Researcher: The target is a NUMOD4 domain-containing protein from Clostridium: MLLKIPGYNNYFLSDDGRVFNKDMKELKLRQFKNTSYVRLSKDGIRKTLSVNKLLFDIYNLQETHLPLGDDEIGVRYNYSHYFFTNKLRCYNVKTRRFLKPIIRNDYISYSLCINKRKTVVYPLNYLRSFFKEDNLCV

The starting binder is a nanobody: QVQLQESGGGLVQAGGSLRLSCAASGSSISIYKMGWYRQAPGKEREFVAAIRSGGSTEYADSVKGRFTISRDNAKNTVYLQMNSLKPEDTAVYYCAVIFIFTGEPGYWGQGTQVTVSS

Modelled complex:
Amino acid sequence: MLLKIPGYNNYFLSDDGRVFNKDMKELKLRQFKNTSYVRLSKDGIRKTLSVNKLLFDIYNLQETHLPLGDDEIGVRYNYSHYFFTNKLRCYNVKTRRFLKPIIRNDYISYSLCINKRKTVVYPLNYLRSFFKEDNLCV
Amino acid sequence: QVQLQESGGGLVQAGGSLRLSCAASGSSISIYKMGWYRQAPGKEREFVAAIRSGGSTEYADSVKGRFTISRDNAKNTVYLQMNSLKPEDTAVYYCAVIFIFTGEPGYWGQGTQVTVSS
Repeated sequence: MLLKIPGYNNYFLSDDGRVFNKDMKELKLRQFKNTSYVRLSKDGIRKTLSVNKLLFDIYNLQETHLPLGDDEIGVRYNYSHYFFTNKLRCYNVKTRRFLKPIIRNDYISYSLCINKRKTVVYPLNYLRSFFKEDNLCV
Repeated sequence: QVQLQESGGGLVQAGGSLRLSCAASGSSISIYKMGWYRQAPGKEREFVAAIRSGGSTEYADSVKGRFTISRDNAKNTVYLQMNSLKPEDTAVYYCAVIFIFTGEPGYWGQGTQVTVSS
């Protein structure tokens, strides 16, 4: 699926995080701290945008295959097959299961396996860095 | 995909009131900034009001003091209370999700007509 990037009429984002111009040429992404960035032009001004944040803006309210509750939303962890929810759950799209949380010192974390590497991630910290506190019920 | 449906429009006399509703289905809108926009015949669509998930609001200068945006997240619905209506408020009113990171409106509803007679 390929959708126009809001406010950037000459650019398109696929649901797997690839970015295309109006000529359907795939743009090169820049990696920083496990996050991909893309530079887009708007009104002659170039801006660097996080691809994962664009995926959220564009695809989070599209038809979703995530088994979420009525007031629950999912946020992809980087470009992985894991989604965190605003209820601090973690869904694995590949196994179609919610992970069991690791609870330590009243914090919830998850051990994720991405490209055969294990990483412990704290969904609350990730979601806070992803959203402004004023605009998020987490 | 989320779908927005506006309702509550109609014909009203100048000085009257209307309350618009924007019901969302398909996904929760509770974390999103939501907006109302309007488009008069032959004019560009213009911003009217917005409300953040935490309840803070913004208004266009032309409607401040007369219009009130509110939300009921349990009903997945946003409202626009329009008081002291003027003929220049005549337009199709649209509800939109305001995207969190780009700040752009999207997932537009079909609109509801508001007509204010003198």

How does it sit?

Modeller: The structures and outcomes here are all computed predictions, not measurements. Numbering runs sequentially along each chain, without an antibody scheme.

The binder's CDR3 lies against a helical stretch of the target, where Asp57 hydrogen-bonds to the backbone of binder Ile100, Phe101 and Thr102. Binder Glu104 forms a salt bridge with target Lys42. In CDR1, Tyr32 rests on target Phe56 and Leu61, while Ser53 in CDR2 reaches the target's C-terminal tail.

Researcher: What do Gly26Leu and Ser30Val do in CDR1? Gly26 has no steady contact, and Ser30 only grazes target Asp71.

Modeller: They bring a predicted gain, making this variant the incumbent, the design to beat. Leu26 packs against target Thr64, while Val30 has no lasting contact. The added packing may explain the gain, though neither edit is tested alone.

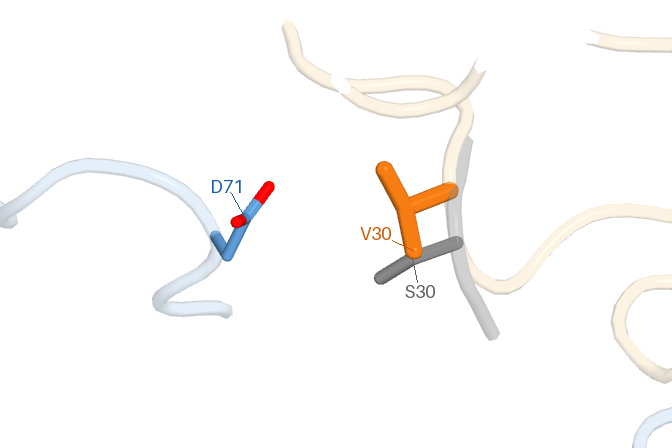
Ser30Val beside target Asp71, with the old side chain gray, the new one orange and target residues blue. These views use one predicted model apiece and draw its polar contacts as dashes; the text goes by what most predictions agree on, which may be fewer bonds.

Researcher: What about Ile31Leu with Phe99Arg? Ile31 lies against target Phe56, Ile73 and Leu136, and Phe99, in CDR3, against target Pro6 and Asp57.

Modeller: The variant scores far below the incumbent. It has no reliable pose, so its contacts are unknown. Trading an aromatic ring for a flexible, charged chain plausibly costs packing, but the leucine could contribute too.

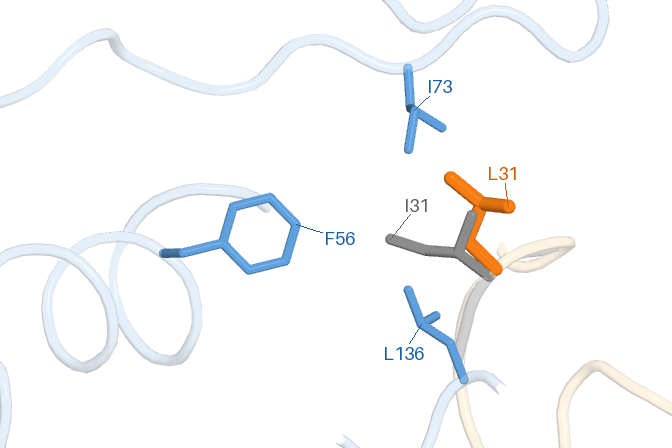
Ile31Leu laid onto the earlier pose, with target Phe56, Ile73 and Leu136.

Researcher: And Ile31Arg, at that same hydrophobic patch, with Gly103Asp at a CDR3 position that has no steady contact?

Modeller: That is a predicted loss, and the incumbent stays. The binder cannot be placed confidently. Arginine may suit the nonpolar patch poorly, although this pair cannot separate its effect from the aspartate's.

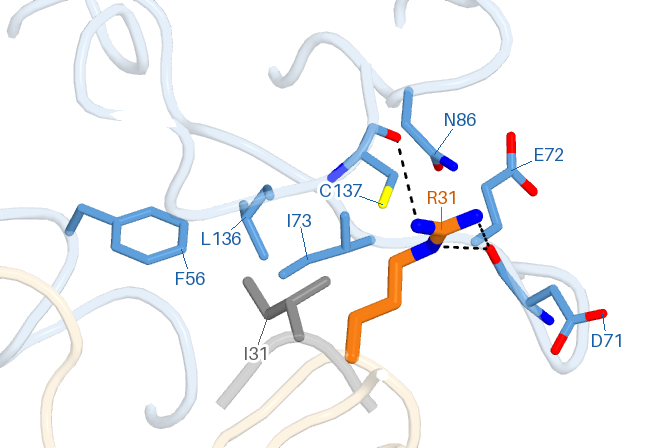
Ile31Arg with target residues including Phe56, Asp71, Ile73 and Leu136.

Researcher: How does Phe99Asp fare alone, replacing the ring that rests on target Pro6 and Asp57?

Modeller: It is predicted to be severely damaging. No dependable pose emerges, but this time the loss belongs to one edit. Aspartate probably gives up the ring's packing while bringing a negative charge close to target Asp57.

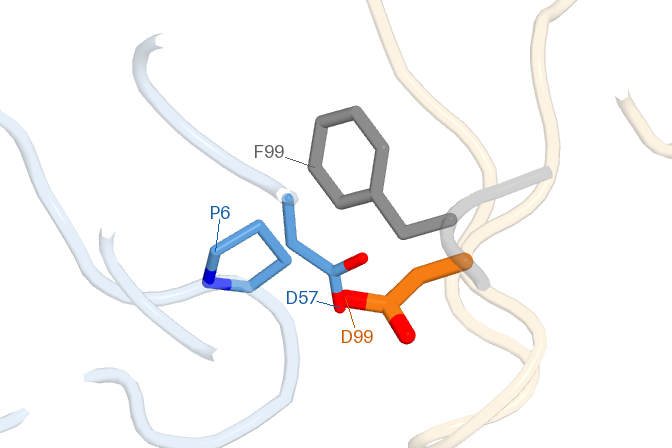
Phe99Asp superimposed on the earlier pose, beside target Pro6 and Asp57.

Researcher: In CDR2, Gly54 makes no regular contact with the target. What happens with Gly54Leu?

Modeller: It underperforms the incumbent in silico by a wide margin. Its placement is uncertain, and the contacts offer no explanation.

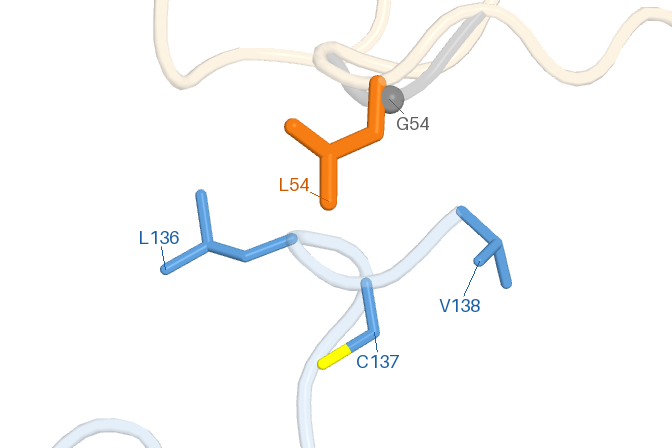
Gly54Leu laid onto the earlier pose, near target Leu136, Cys137 and Val138.

Researcher: Take Ser53Arg with Glu104Asp. In the incumbent, Ser53 brushes target Leu136, while Glu104 lies on target Pro6 and Gly7 and pairs with Lys42.

Modeller: The predicted loss is large, with no trustworthy pose. Aspartate keeps the charge but is one carbon shorter, so it may not reach the lysine. Arginine may also be hard to fit beside the target's tail. Either could be responsible.

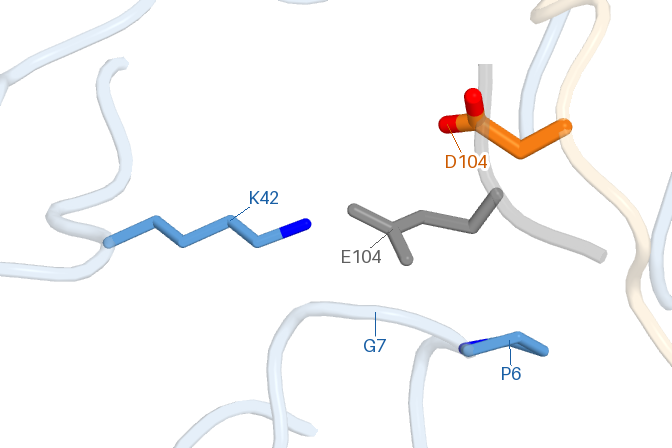
Glu104Asp with target Pro6, Gly7 and Lys42.

Researcher: What of Thr102Ile in CDR3? The threonine hydrogen-bonds to target Asp57 through both its side chain and its backbone.

Modeller: This edit is predicted to stabilize the complex and is carried forward. Ile102 keeps the backbone bond and packs against target Pro6, Leu54, Asp57 and Ile58. Covering that largely nonpolar surface appears to be worth more than the hydroxyl's hydrogen bond.

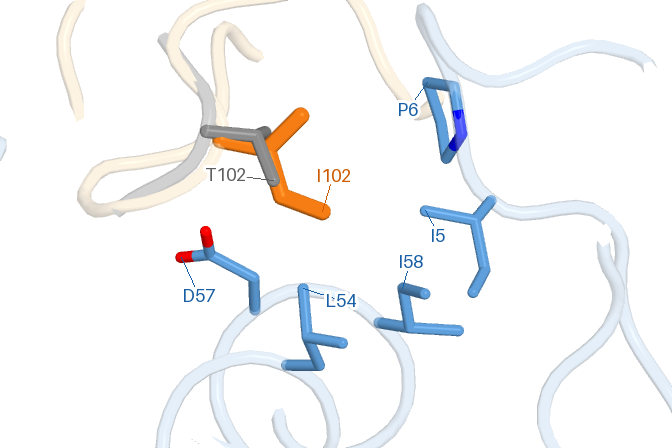
Thr102Ile among target Ile5, Pro6, Leu54, Asp57 and Ile58.

Researcher: And Ser28Asn, where the CDR1 serine lightly touches target Leu61 and Ile73?

Modeller: It scores about level with the incumbent and is not kept. Asn28 only skims target Asn60, Leu61 and Ile73. Binder Ile29 gains packing against target Leu61, while binder Gln1 loses a backbone hydrogen bond to target Gln62, changes that may offset each other.

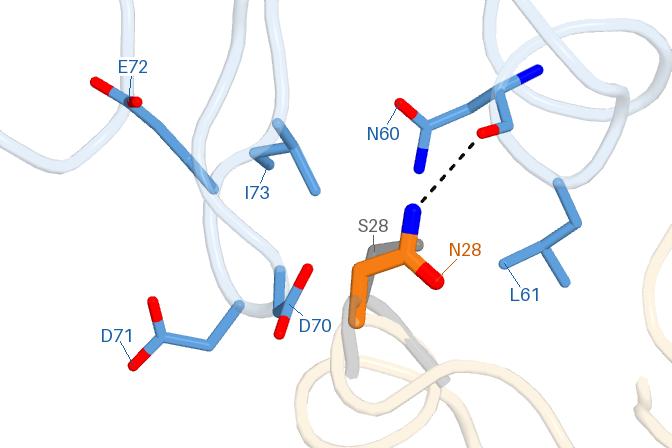
Ser28Asn near target residues including Asn60, Leu61 and Ile73.

Researcher: How about Ile31Gly with Glu58Asp? Ile31 now rests on target Ile73, and Glu58 in CDR2 has no steady contact.

Modeller: The pair outperforms the incumbent in silico and replaces it. Gly31 just grazes target Ile73 and the tail, and Asp58 has no lasting contact. Elsewhere, binder Ser53 gains a hydrogen bond to the backbone of target Cys137, and binder Ile100 packs against target Asn135. Removing a side chain might let the tail settle closer, but neither edit can take the credit alone.

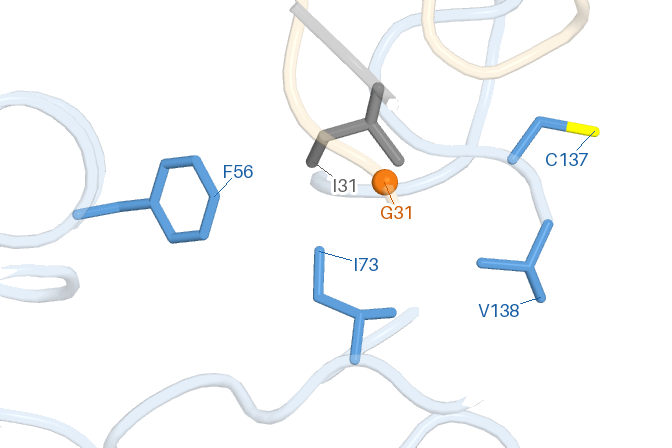
Ile31Gly with target Phe56, Ile73, Cys137 and Val138.

Researcher: Binder Ser56, also in CDR2, has no consistent target partner. What does Ser56Asn do?

Modeller: It is predicted to destabilize the complex greatly. Asn56 finds no partner either. Binder Arg52 gains a salt bridge with target Asp134, but the contacts of Ser53 with target Cys137 and Ile100 with target Asn135 disappear. The harm may be indirect, through a rearrangement around the tail.

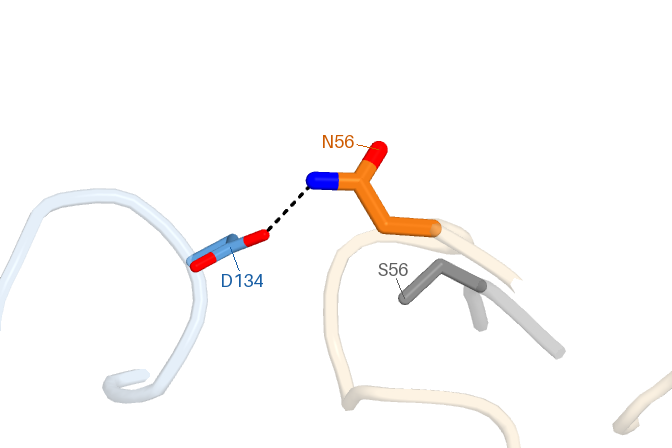
Ser56Asn with target Asp134.

Researcher: Consider Gly54Lys with Gly103Asp. Gly54 now brushes target Cys137, and Gly103 still has no steady contact.

Modeller: Together they are predicted to be tolerated, with no real change, so the incumbent stands. Lys54 packs against target Cys137, and Asp103 stays unengaged. Position 54 can apparently hold a long side chain, at least in this setting.

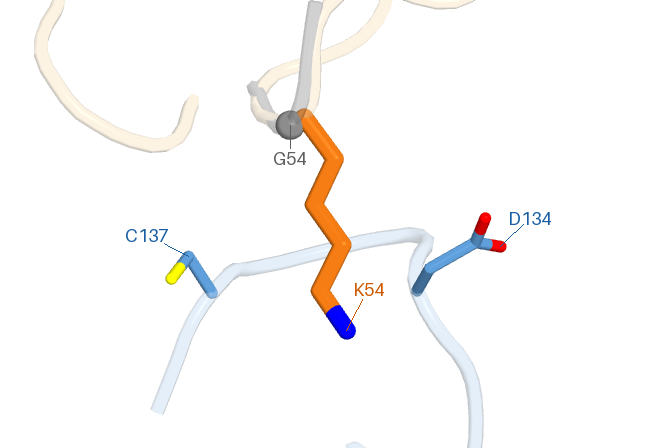
Gly54Lys beside target Asp134 and Cys137.

Researcher: What about Ser53Ala with Ile100Lys? Ser53 bonds to the backbone of target Cys137. Ile100 touches target Asn135 and bonds through its own backbone to target Asp57.

Modeller: That variant scores far below the incumbent. Ala53, lacking a hydroxyl, loses its contact. Lys100 keeps the backbone bond but lies against target Phe56 in place of Asn135, and binder Phe99 comes away from target Ile58. A looser hold on the tail and a charge in nonpolar surroundings are both plausible causes.

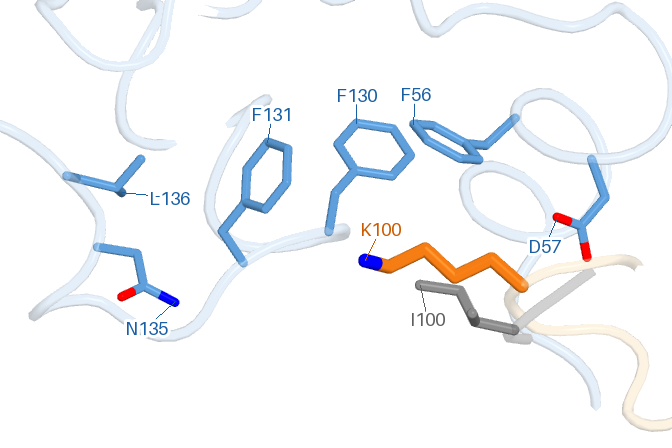
Ile100Lys among target residues including Phe56, Asp57 and Asn135.

Researcher: And Tyr32Asn with Ser53Arg? Tyr32 lies against target Phe56, Leu61 and Ile73 and hydrogen-bonds to Asn60, while Ser53 holds the tail.

Modeller: A large predicted loss follows, and the pose shifts. Asn32 retains only target Leu61, Arg53 skims the target loop from Leu68 to Glu72, and binder Ile100 leaves target Asn135. Asparagine is probably too small to replace the ring, although the serine's bond vanishes as well.

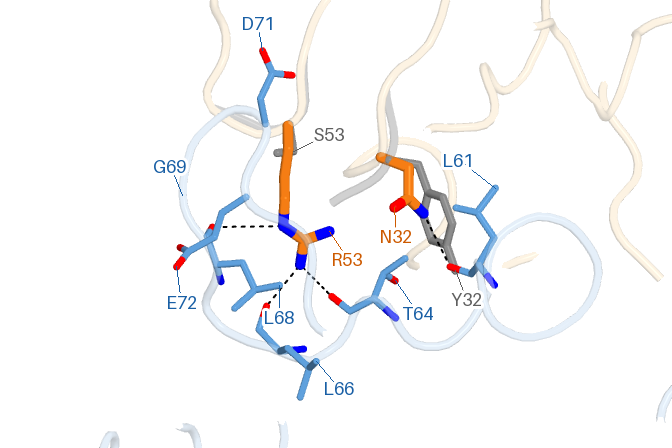
Ser53Arg and Tyr32Asn, with the old binder laid onto the new pose, near target residues including Leu61, Leu68 and Asp71.

Researcher: How do Ser28Thr and Ile102Asn fare? Ser28 grazes target Leu61, and Ile102 covers target Pro6, Leu54 and Ile58 while bonding to Asp57.

Modeller: They are predicted to be highly damaging. Neither new residue keeps a steady contact, and the binder moves. Its Tyr32 loses the bond to target Asn60, and its Phe99 leaves target Ile58. Binder Ile100 trades target Asn135 for Lys53 and Phe130, and binder Asn73 bonds to target Asp71. A polar amide likely suits the nonpolar patch poorly, though that edit is not isolated.

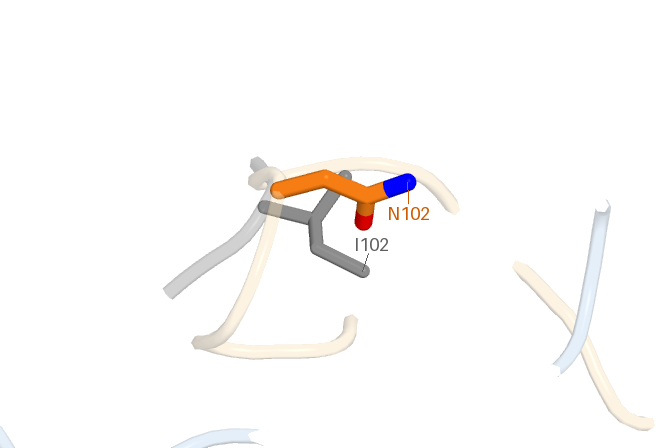
Ile102Asn, with the old binder laid onto the new pose and no target residue close enough to draw.

Researcher: What if Tyr32Ile comes with Ser53Ala, replacing the CDR1 ring and the serine bonded to target Cys137?

Modeller: The variant underperforms heavily in silico. Ile32 still meets target Phe56 and Leu61, but loses Ile73 and the bond to Asn60. Ala53 only brushes the tail. Hydrophobicity alone may be insufficient at position 32, but both edits remove a hydrogen bond, so the cause is unresolved.

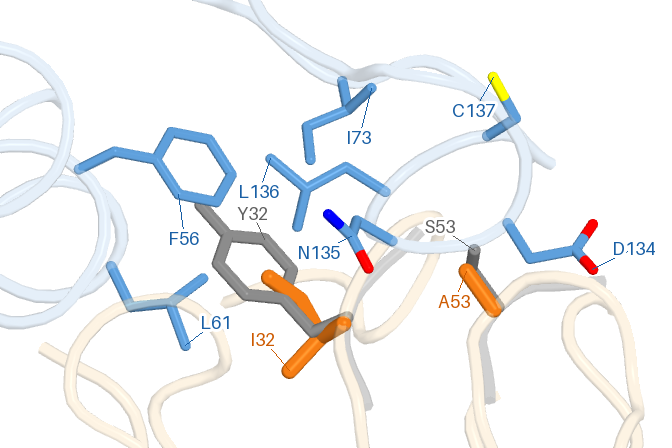
Tyr32Ile and Ser53Ala with target residues including Phe56, Leu61, Ile73 and Cys137.

Researcher: And Gly54Arg alone, at the glycine that lightly touches target Cys137?

Modeller: It brings a large predicted loss and has no reliable pose. Since lysine is tolerated there alongside Gly103Asp, neither size nor positive charge is a sufficient explanation, and the contacts do not supply one.

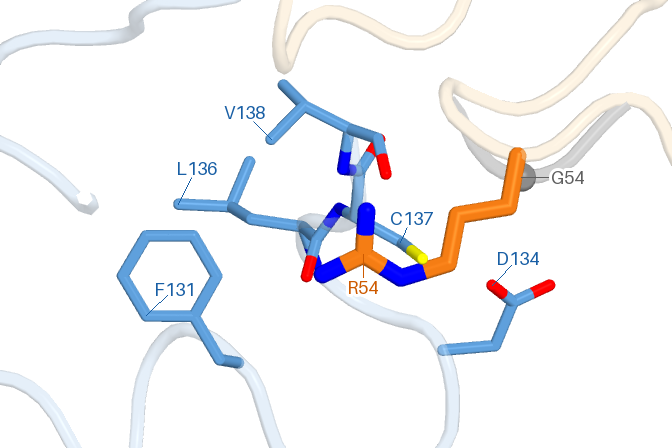
Gly54Arg laid onto the earlier pose, near target residues including Asp134, Leu136 and Cys137.

Researcher: What about Ser56Arg with Ile102Asn? Binder Ser56 has no steady partner, while Ile102 sits on target Pro6, Leu54, Asp57 and Ile58.

Modeller: The pair scores far below the incumbent. In a shifted pose, Arg56 forms a salt bridge with target Asp134, and Asn102 loses its contacts. Binder Ile100 picks up target Lys53, and binder Phe101 picks up target Leu49 and Leu54. However, binder Ser53 and Ile100 release the tail, and Phe99 leaves target Ile58. Both variants carrying Asn102 shift and lose heavily, which suggests the isoleucine matters, though editing Ser56 alone can also be costly.

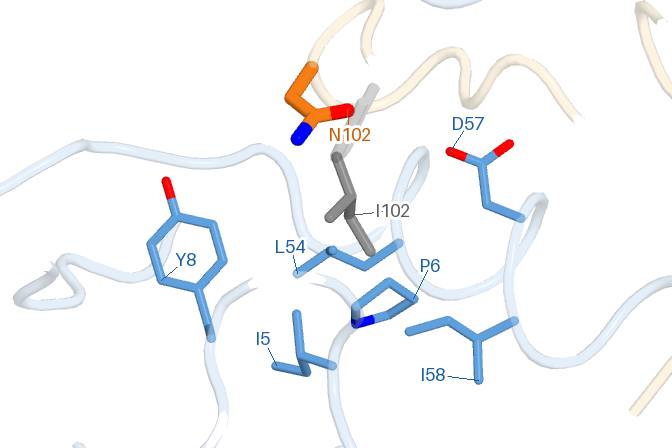
Ile102Asn with target residues including Pro6, Leu54, Asp57 and Ile58.

Researcher: Which design is best overall?

Modeller: The one carrying Gly26Leu, Ser30Val, Ile31Gly, Glu58Asp and Thr102Ile. It scores far above the start, and its interface is predicted with confidence.

Its sequence is: QVQLQESGGGLVQAGGSLRLSCAASLSSIVGYKMGWYRQAPGKEREFVAAIRSGGSTDYADSVKGRFTISRDNAKNTVYLQMNSLKPEDTAVYYCAVIFIFIGEPGYWGQGTQVTVSS

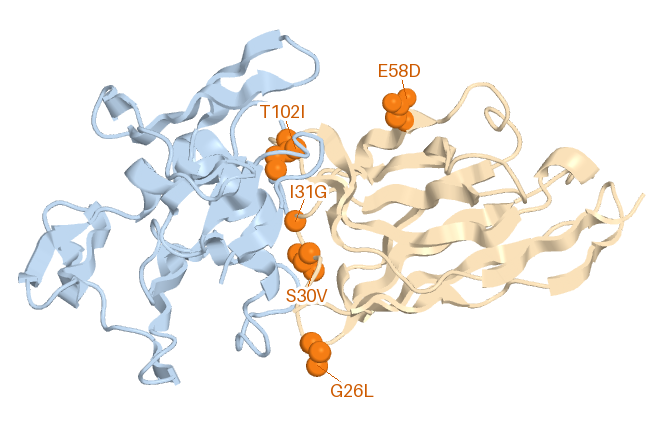
The whole final complex, with the target pale blue, the binder pale orange and side chains that differ from the start as orange spheres.

Researcher: So what does this target want from a binder?

Modeller: The predictions favor a CDR3 whose backbone at positions 100 to 102 hydrogen-bonds to target Asp57, surrounded by the hydrophobic side chains of Phe99, Ile100, Phe101 and Ile102. Single edits give the clearest support to phenylalanine over aspartate at 99 and isoleucine over threonine at 102, both facing target Pro6 and Ile58.

Paired edits suggest, less firmly, keeping binder Tyr32 for its ring and its bond to target Asn60, Ser53 for its bond to the tail, and Glu104 for its reach to target Lys42. The favored CDR1 also has leucine at 26, against target Thr64, and glycine at 31.

The predictions disfavor charged or small polar replacements in the hydrophobic part of CDR3, and new salt bridges to target Asp134 do not rescue the variants that form them. They also favor leaving binder Gly54 and Ser56 alone, since edits there can cause large predicted losses even though these residues hardly touch the target.